# Supplementary Note: Sequential Substitutions in a Minibinder Against Protealysin Inhibitor Emfourin

The target was protealysin inhibitor emfourin from Aureibaculum.

Target sequence: MFYNIHISGGFANIQREYEGKLDIDIQQKENLKKVLNNPNLVNENKNLTDAFVYDVKLNIDGKIYGATFNESTIPQEIVNLVDEIEKSTT

Starting minibinder, the first reference: DSESEEEEQEEKKRINQLKRYLEAYEVLENDPSLSKEERKRLIKRAKDRLRVILEKLKDISKKTLIELLKSRRSFSSDILEILKELYKEVKKQ

Predicted structure:
Amino acid sequence: MFYNIHISGGFANIQREYEGKLDIDIQQKENLKKVLNNPNLVNENKNLTDAFVYDVKLNIDGKIYGATFNESTIPQEIVNLVDEIEKSTT
Amino acid sequence: DSESEEEEQEEKKRINQLKRYLEAYEVLENDPSLSKEERKRLIKRAKDRLRVILEKLKDISKKTLIELLKSRRSFSSDILEILKELYKEVKKQ
């Protein structure tokens, strides 16, 4: 799986970008496809200047999946993916 | 056990948020383009967000929290001291 994840916002308009390849199992692929194909409606606008925004793009089996989340709407599957990516880059 | 897994994932989400606001704090401290007044205001905002997140993590020990943050990203000792002070502050309530 190929990923491009952009994390932006917060108090200093922080920009973090992760790009690379990660091998994931079939269950994780299906879970990621589900959360990216059905992004929850973002009804909460807490504070855009203070809130972190996650722009996620995944290439899974040759197909592109993408969605944008804020820190309140980010699915647990995406949090776990970012955590795994950040652990592997340290 | 799916219930235990869900609790662990929610904790990871809160720790991820904490990490992001600690990064913001660090950037604000070191940003030469900010006026002193502007930096002070934004740091207060960052501390307020950190306090809210720490309140949601009431059952986690300080030791465990620091270990989890260190496993994800290297923070300066000064930044970790800020977090430790906020943790102490929140736990006194």

No affinity was measured for any design described here; the structures and the binding outcomes are all computed predictions.

## Leu28Ser

Leu28Ser and its consequence for predicted complex formation with the target: no difference. The reference was kept. Leu28 sits on helix 1 of the binder, where it packed against Ala12 of the target. The shorter, polar serine made only slight contact with Ala12, while the binder's Leu42, on helix 2, now packed against the target's Phe11. That new nonpolar contact may have offset the one that was lost.

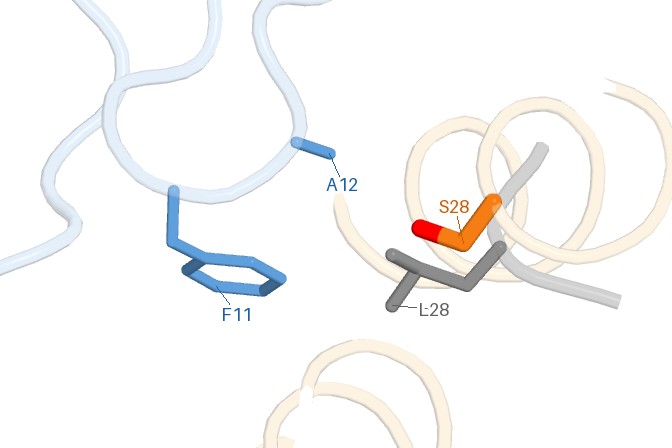
Close-up of Leu28Ser, with the old side chain in gray, the new one in orange and target residues Phe11 and Ala12 in blue. These views use one predicted model apiece and draw its polar contacts as dashes; the text counts only contacts that most of the models share.

## Ala46Lys

The model suggested that Ala46Lys left affinity for the target lower than before, and the reference stayed in place. Ala46, on helix 2 of the binder, had packed against the target's Phe11. The mutant gave no trustworthy arrangement of the complex, so the contacts of the lysine cannot be described. A plausible reason is that a long, charged side chain was a poor replacement for a small nonpolar one beside an aromatic ring.

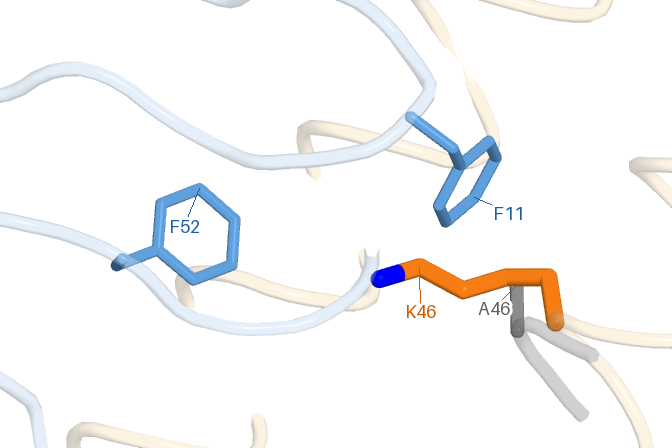
Close-up of Ala46Lys, with target residues Phe11 and Phe52.

## Glu6Ser, Arg20Tyr, Arg45Asn and Arg73Lys

Predicted binding verdict for Glu6Ser, Arg20Tyr, Arg45Asn and Arg73Lys together in the binder: worsened. The reference was unchanged. In it, Arg20 on helix 1 packed against the target's Phe52 and formed a salt bridge with Glu86. Arg45 on helix 2 packed against Phe11 and paired with Asp50. Arg73, in a loop, paired with Glu86 but also lay near the like-charged Arg16 of the target. Glu6, on helix 1, had no lasting contact.

The quadruple mutant was not placed reliably on the target. Tyr20 and Asn45 both lack the positive charge of arginine, which may have cost the pairings with Glu86 and Asp50, but the four substitutions cannot be separated here.

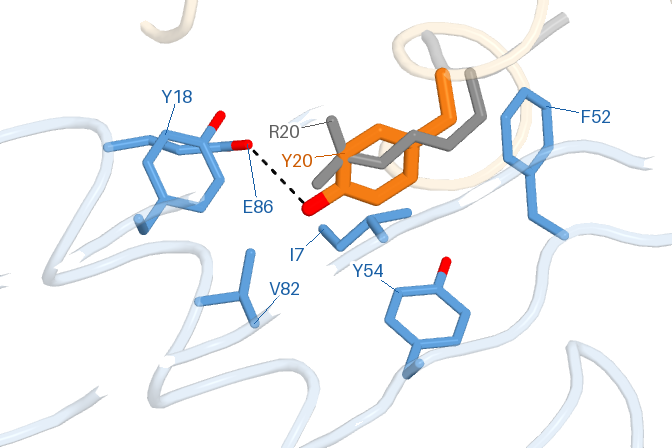
Close-up of Arg20Tyr, with target residues Ile7, Tyr18, Phe52, Tyr54, Val82 and Glu86.

## Tyr21Gln, Leu42Lys, Arg49Met and Arg72Lys

The short version for Tyr21Gln, Leu42Lys, Arg49Met and Arg72Lys combined: likely worse binding, by prediction, with the reference retained. Tyr21, on helix 1, had packed against Phe11, Phe52 and Glu71 of the target and hydrogen-bonded to Glu71. Arg49, on helix 2, packed against Phe11, and Leu42, on the same helix, only grazed it. Arg72, on helix 3, packed against the target's Asp83 and formed a salt bridge with it.

No dependable pose emerged for this mutant. Glutamine has no aromatic ring to set against the two phenylalanines, which may have contributed, though the loss cannot be assigned to any one of the four positions.

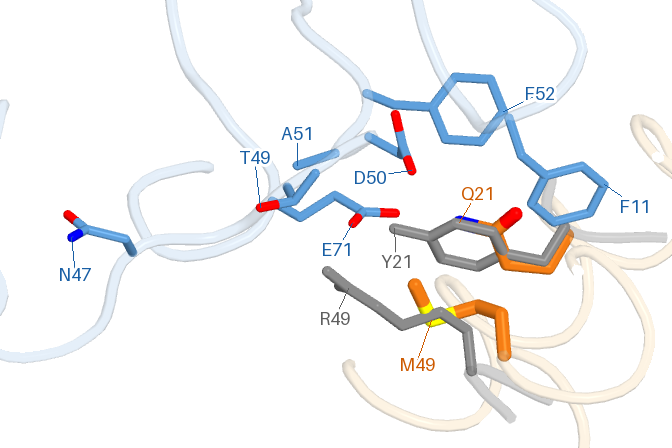
Close-up of Tyr21Gln and Arg49Met, with target residues Phe11, Asn47, Thr49, Asp50, Ala51, Phe52 and Glu71.

## Arg20Thr

If Arg20Thr was applied to the binder, binding was predicted to go down, and the reference was not replaced. This mutant tested position 20 on its own. Arg20 of the binder had combined packing against the target's Phe52 with a salt bridge to Glu86. Threonine is short and uncharged, so it probably could not supply both interactions. The complex was not modelled with confidence, and the contacts of Thr20 remain unknown.

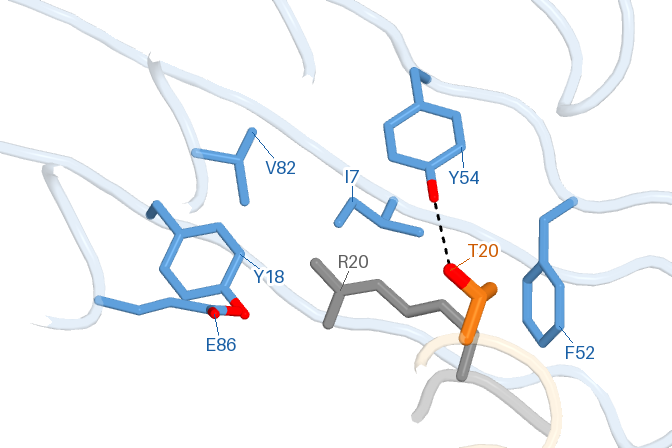
Close-up of Arg20Thr, with target residues Ile7, Tyr18, Phe52, Tyr54, Val82 and Glu86.

## Lys19Arg

For Lys19Arg, the predicted consequence for complex formation with the target was no difference, so the reference carried on. Lys19, on helix 1 of the binder, had formed a salt bridge with the target's Glu86. Arg19 made no lasting contact in the model, and the neighboring Asn16 lost its hydrogen bond to the target's Tyr54. The positive charge was at least conserved near an acidic part of the target, but the contacts alone do not explain why the two losses went without a predicted penalty.

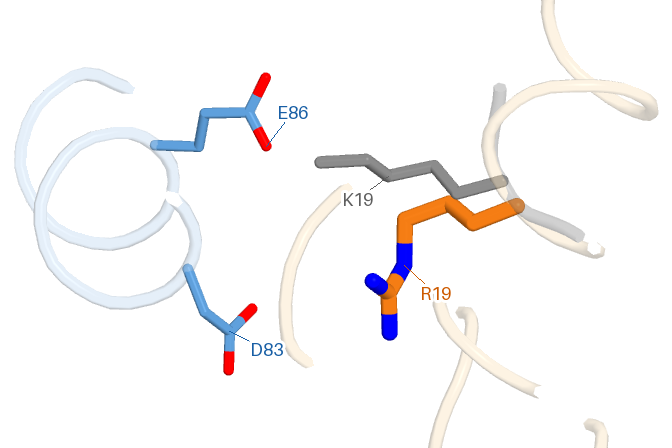
Close-up of Lys19Arg, with target residues Asp83 and Glu86.

## Lys13Tyr, Lys19Arg, Tyr21Asn and Arg45Asn

The model suggested that Lys13Tyr, Lys19Arg, Tyr21Asn and Arg45Asn together left affinity for the target lower than before. The reference did not change. Lys13, on helix 1, had only skirted the target's Ser72, Ile74 and Val79. Lys19 was paired with Glu86, Tyr21 held its packing against Phe11 and Phe52 and its bond to Glu71, and Arg45 was paired with Asp50.

The model did not settle on a reliable complex. Lys19Arg had been neutral by itself, so the loss more likely came from the other substitutions or from the combination. Removing the aromatic ring at position 21 and the charge at position 45 are both reasonable suspects, but neither was isolated.

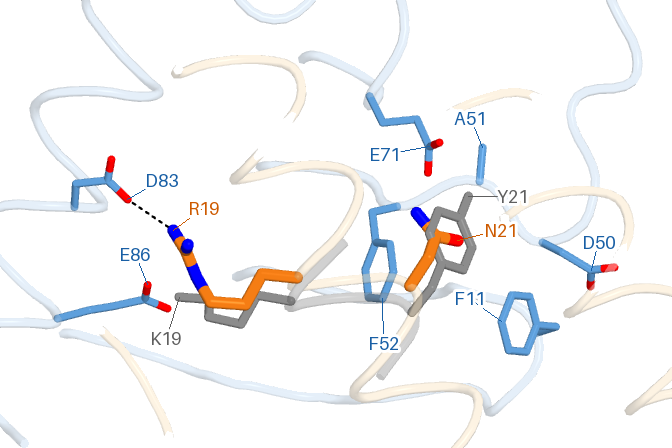
Close-up of Tyr21Asn and Lys19Arg, with target residues Phe11, Asp50, Ala51, Phe52, Glu71, Asp83 and Glu86.

## Lys13Phe

Predicted binding verdict, Lys13Phe in the binder: steady. The reference was kept. Lys13 had made only glancing contact with the target's Ser72, Ile74 and Val79, and Phe13 made equally slight contact with Gln76. Exchanging a charged side chain for an aromatic one apparently mattered little because neither was firmly engaged.

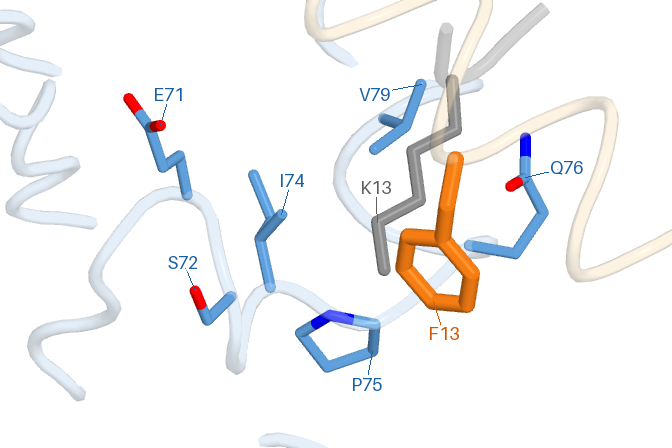
Close-up of Lys13Phe, with target residues Glu71, Ser72, Ile74, Pro75, Gln76 and Val79.

## Glu23Trp

The short version for Glu23Trp: likely better binding, by prediction, and this mutant became the new reference. Glu23, on helix 1 of the binder, had hardly met the target's Ile14 and Arg16. Trp23 packed against Ile7, Ile14, Arg16 and Phe52. Nearby, Gln17 gained a hydrogen bond to the target's Glu71, Ala24 now packed against Phe52, and Leu28 against Ile14. Asn16 lost its bond to Tyr54. The likeliest reason for the gain is that a large aromatic side chain suited this largely nonpolar patch better than a small acidic one.

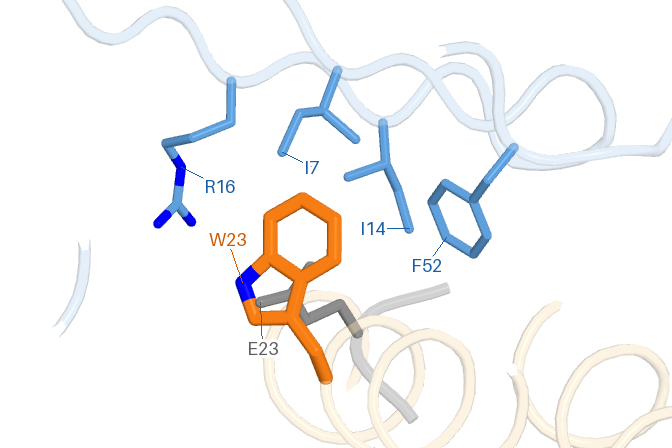
Close-up of Glu23Trp, with target residues Ile7, Ile14, Arg16 and Phe52.

## Lys13Arg

If Lys13Arg was applied to the new reference, binding was predicted to stay flat, and the reference stood. Lys13 now packed against the target's Ser72, whereas Arg13 touched it only lightly. The substitution kept the positive charge and altered a peripheral contact, which fits the absence of a predicted effect.

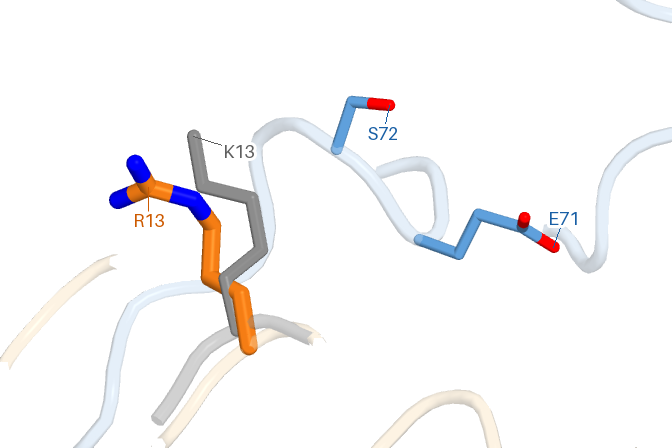
Close-up of Lys13Arg, with target residues Glu71 and Ser72.

## Ser71Lys

Ser71Lys and its consequence for predicted complex formation with the target: a large gain. The mutant became the reference. Ser71, on helix 3 of the binder, had made only marginal contact with the target's Lys87. In the mutant, the backbone of residue 71 hydrogen-bonded to Lys87. That bond does not come from the new side chain, and two lysines would not be expected to attract each other, so the contacts do not account for the size of the gain.

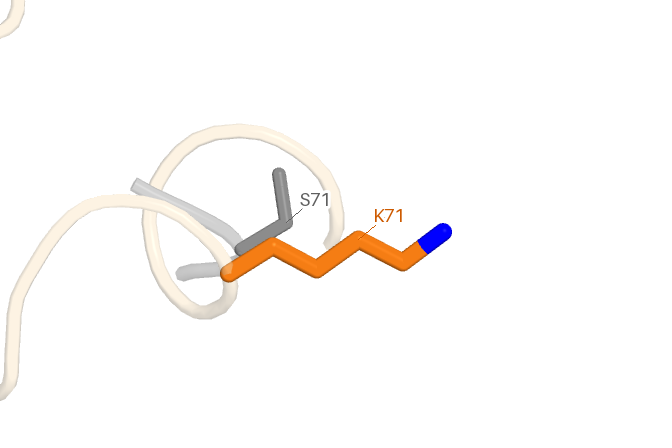
Close-up of Ser71Lys, with no target residues drawn.

## Gln17Phe

The model suggested that Gln17Phe left affinity for the target far lower than before, and the reference was retained. Gln17, on helix 1 of the binder, had packed against the target's Glu71 and hydrogen-bonded to it. Phe17 still packed against Glu71 and added Ile74, but it could not replace the hydrogen bond.

Other polar contacts disappeared too: Asn16 with Gln76, Arg45 with the backbone of Phe11, and Arg49 with Asp50. Lys13 gained a bond to the backbone of Ile74, and Leu42 packed against Phe11. The added nonpolar contact probably did not repay the polar ones lost.

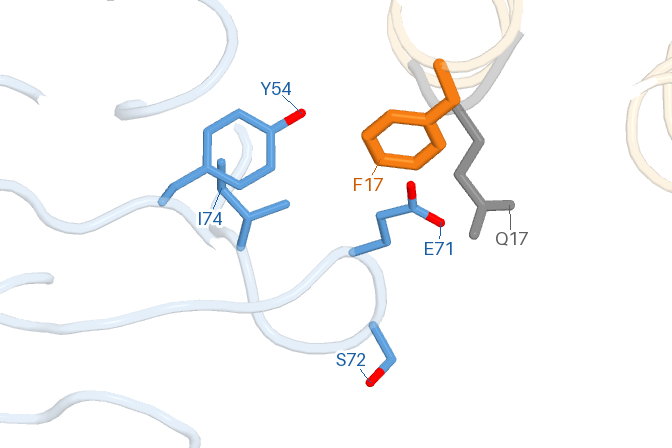
Close-up of Gln17Phe, with target residues Tyr54, Glu71, Ser72 and Ile74.

## Arg20Asn

Predicted binding verdict, Arg20Asn in the binder: worsened. The reference was unchanged. In it, Arg20 packed against the target's Phe52, hydrogen-bonded to Tyr54 and formed a salt bridge with Glu86. Asn20 kept the packing and the bond to Tyr54 and added one to Arg16, but an uncharged side chain cannot form the salt bridge, which is the likeliest reason for the loss. Ala24 also lost its packing against Phe52, and Arg45 its bond to the backbone of Phe11.

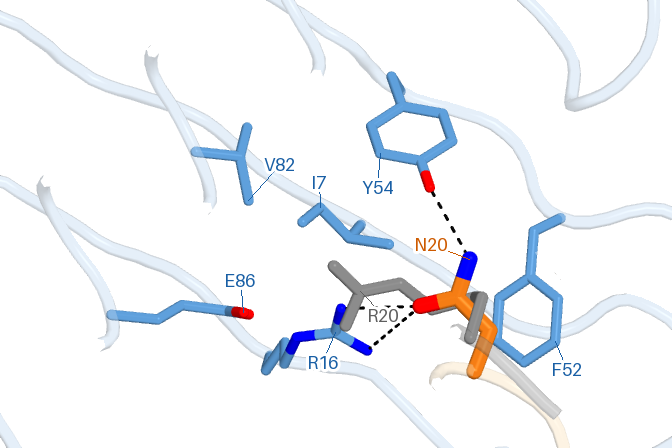
Close-up of Arg20Asn, with target residues Ile7, Arg16, Phe52, Tyr54, Val82 and Glu86.

## Lys12Arg, Arg20Trp, Ala24Leu and Leu42Ile

The short version for Lys12Arg, Arg20Trp, Ala24Leu and Leu42Ile together: likely much worse binding, by prediction, so the reference remained. Lys12, on helix 1, had only brushed the target's Gln76. Arg20 made its three interactions with Phe52, Tyr54 and Glu86, Ala24 packed against Phe52, and Leu42 packed against Ala12.

No credible pose was obtained. Tryptophan cannot replace the positive charge of Arg20, which may be part of the explanation, but the mutant does not show how much each substitution contributed.

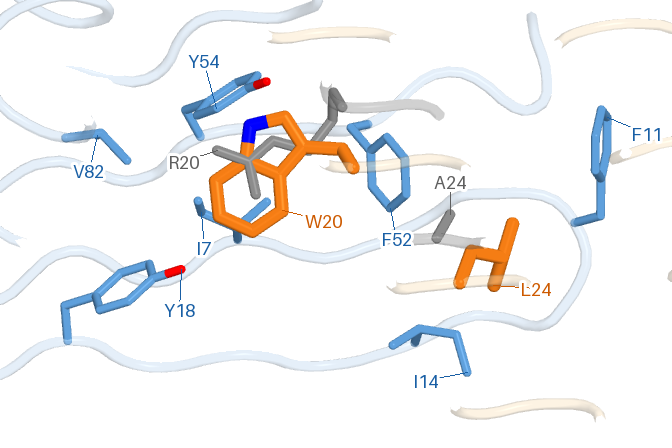
Close-up of Arg20Trp and Ala24Leu, with target residues Ile7, Phe11, Ile14, Tyr18, Phe52, Tyr54 and Val82.

## Asn16Val

If Asn16Val was applied to the binder, binding was predicted to go down sharply, and the reference was kept. Asn16, on helix 1, had hydrogen-bonded to the target's Gln76 and packed against Val79. Val16 packed against Asp83 instead. Gln17 lost its contacts with Glu71, and Lys19 its salt bridge with Asp83, while Gln9 gained hydrogen bonds to Gln76 and Asn80. Valine's side chain cannot hydrogen-bond, and a nonpolar group beside an acidic residue is a weak substitute.

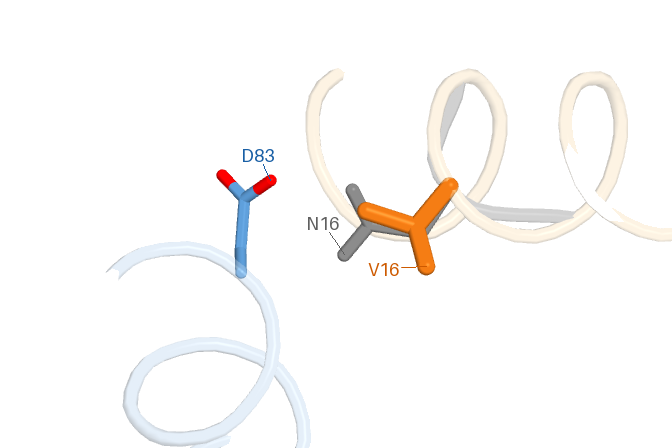
Close-up of Asn16Val, with the old binder laid onto the new pose and target residue Asp83 drawn.

## Lys71Ala

For Lys71Ala, the predicted consequence for complex formation with the target was a large loss, and the reference was retained. The backbone hydrogen bond from binder residue 71 to the target's Lys87 was gone, leaving only faint contact. Leu42 gained packing against Phe11, and Arg73 a salt bridge with Glu86, without rescuing the prediction. Lysine was thus favored over both serine and alanine here, but the contacts do not show what its side chain contributed.

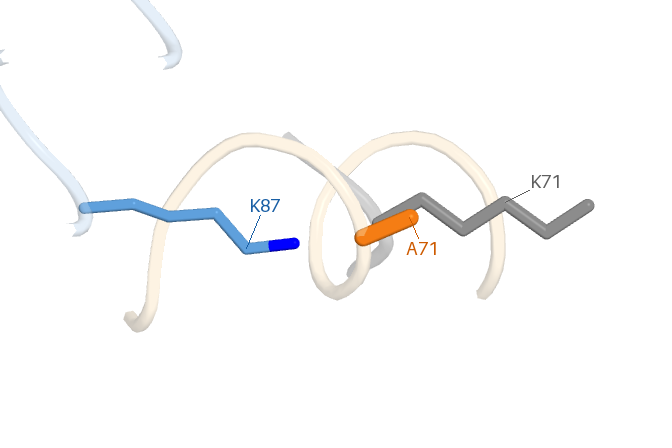
Close-up of Lys71Ala, with target residue Lys87.

## Ala24Lys

The model suggested that Ala24Lys left affinity for the target far lower than before. The reference did not change. Ala24, on helix 1 of the binder, had packed against the target's Phe52. With lysine there, the complex could not be placed confidently. A bulky charged side chain was probably unsuited to a position that faces an aromatic residue.

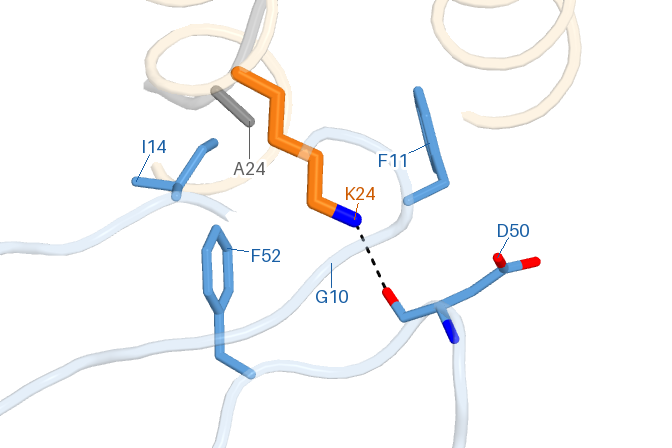
Close-up of Ala24Lys, with target residues Gly10, Phe11, Ile14, Asp50 and Phe52.

## Lys13Asn

Predicted binding verdict, Lys13Asn in the binder: steady, with the reference kept. Lys13 had packed against the target's Ser72; Asn13 touched Ser72 and Glu71 only lightly. Losing the positive charge carried no predicted cost, consistent with a side chain that contributes little at this site.

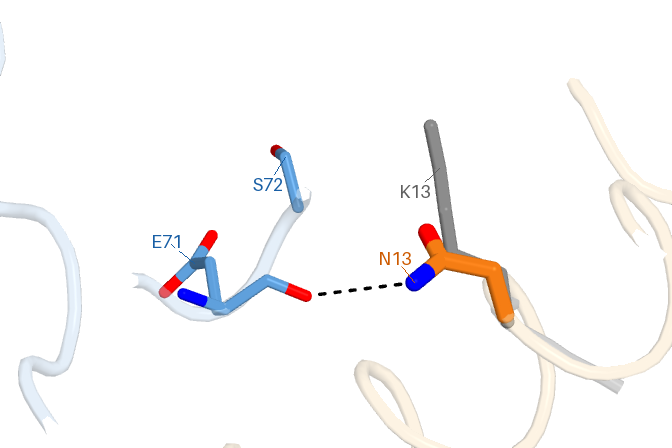
Close-up of Lys13Asn, with target residues Glu71 and Ser72.

## Lys12Arg, Lys13Arg, Leu42Phe and Arg45Val

The short version for Lys12Arg, Lys13Arg, Leu42Phe and Arg45Val together: likely better binding, by prediction, and the mutant became the reference. Arg12 packed against the target's Gln76, which Lys12 had scarcely reached. Arg13 touched Ser72 less than Lys13 had. Phe42 kept the packing against Ala12 made by Leu42. Val45 kept the packing of Arg45 against Phe11 but gave up its salt bridge with Asp50 and its bond to the backbone of Phe11.

Arg49 now packed against Phe11 as well. Additional nonpolar surface from Phe42 and Val45 near Phe11 and Ala12 may have helped, but the gain belongs to the set, since no mutant separated its members.

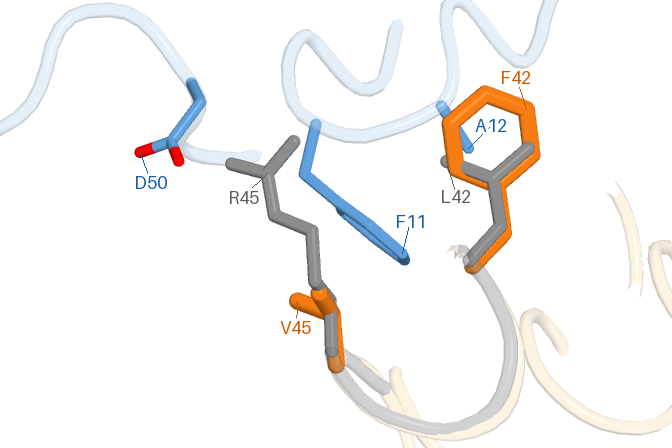
Close-up of Arg45Val and Leu42Phe, with target residues Phe11, Ala12 and Asp50.

## The final design

The last mutant was the overall best, and its predicted binding was far better than that of the starting design. It carried Lys12Arg, Lys13Arg, Glu23Trp, Leu42Phe, Arg45Val and Ser71Lys.

Final minibinder: DSESEEEEQEERRRINQLKRYLWAYEVLENDPSLSKEERKRFIKVAKDRLRVILEKLKDISKKTLIELLKKRRSFSSDILEILKELYKEVKKQ

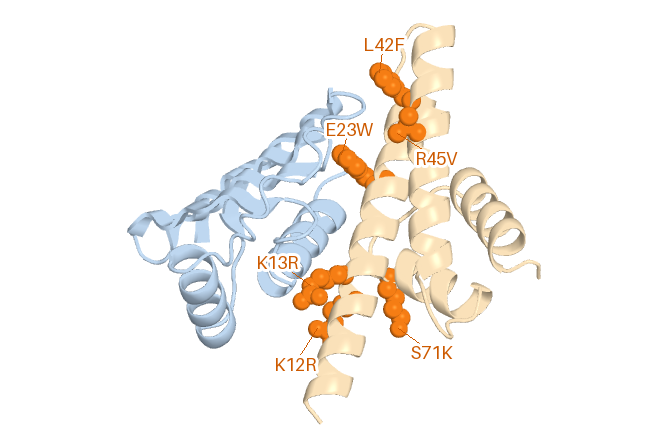
The whole final complex, with the target in pale blue, the binder in pale orange and the side chains that differ from the start as orange spheres.

## What this target wants from a binder

The predictions favored a helix 1 that joins nonpolar packing to well-placed polar contacts. Position 23 favored a large aromatic side chain over glutamate, against the target's Ile14, Arg16 and Phe52. Position 20 favored arginine, which packs against Phe52 and pairs with Glu86; threonine and asparagine each lowered predicted binding alone, and tyrosine and tryptophan appeared only in combinations that lost. Positions 16 and 17 favored asparagine and glutamine, which hydrogen-bond to Gln76 and Glu71; nonpolar replacements were strongly disfavored.

Small, nonpolar alanine suited positions 24 and 46, near Phe11 and Phe52, and lysine was disfavored at both. Tyr21 appears valuable for its ring and its bond to Glu71, but it was changed only alongside other residues. Position 45 is less settled: asparagine appeared in losing sets and valine in a winning one, so nonpolar packing against Phe11 may serve without the salt bridge to Asp50.

On helix 3, lysine at position 71 was strongly favored over serine and alanine, for reasons the contacts leave open. Position 13 tolerated arginine, asparagine and phenylalanine, so it offers little leverage. Leu28Ser and Lys19Arg were also neutral, although both were tested only in the starting design. Overall, the predictions advise against placing charge beside the target's phenylalanines without an acidic partner, and against giving up hydrogen bonds or salt bridges to its acidic residues merely to add nonpolar bulk.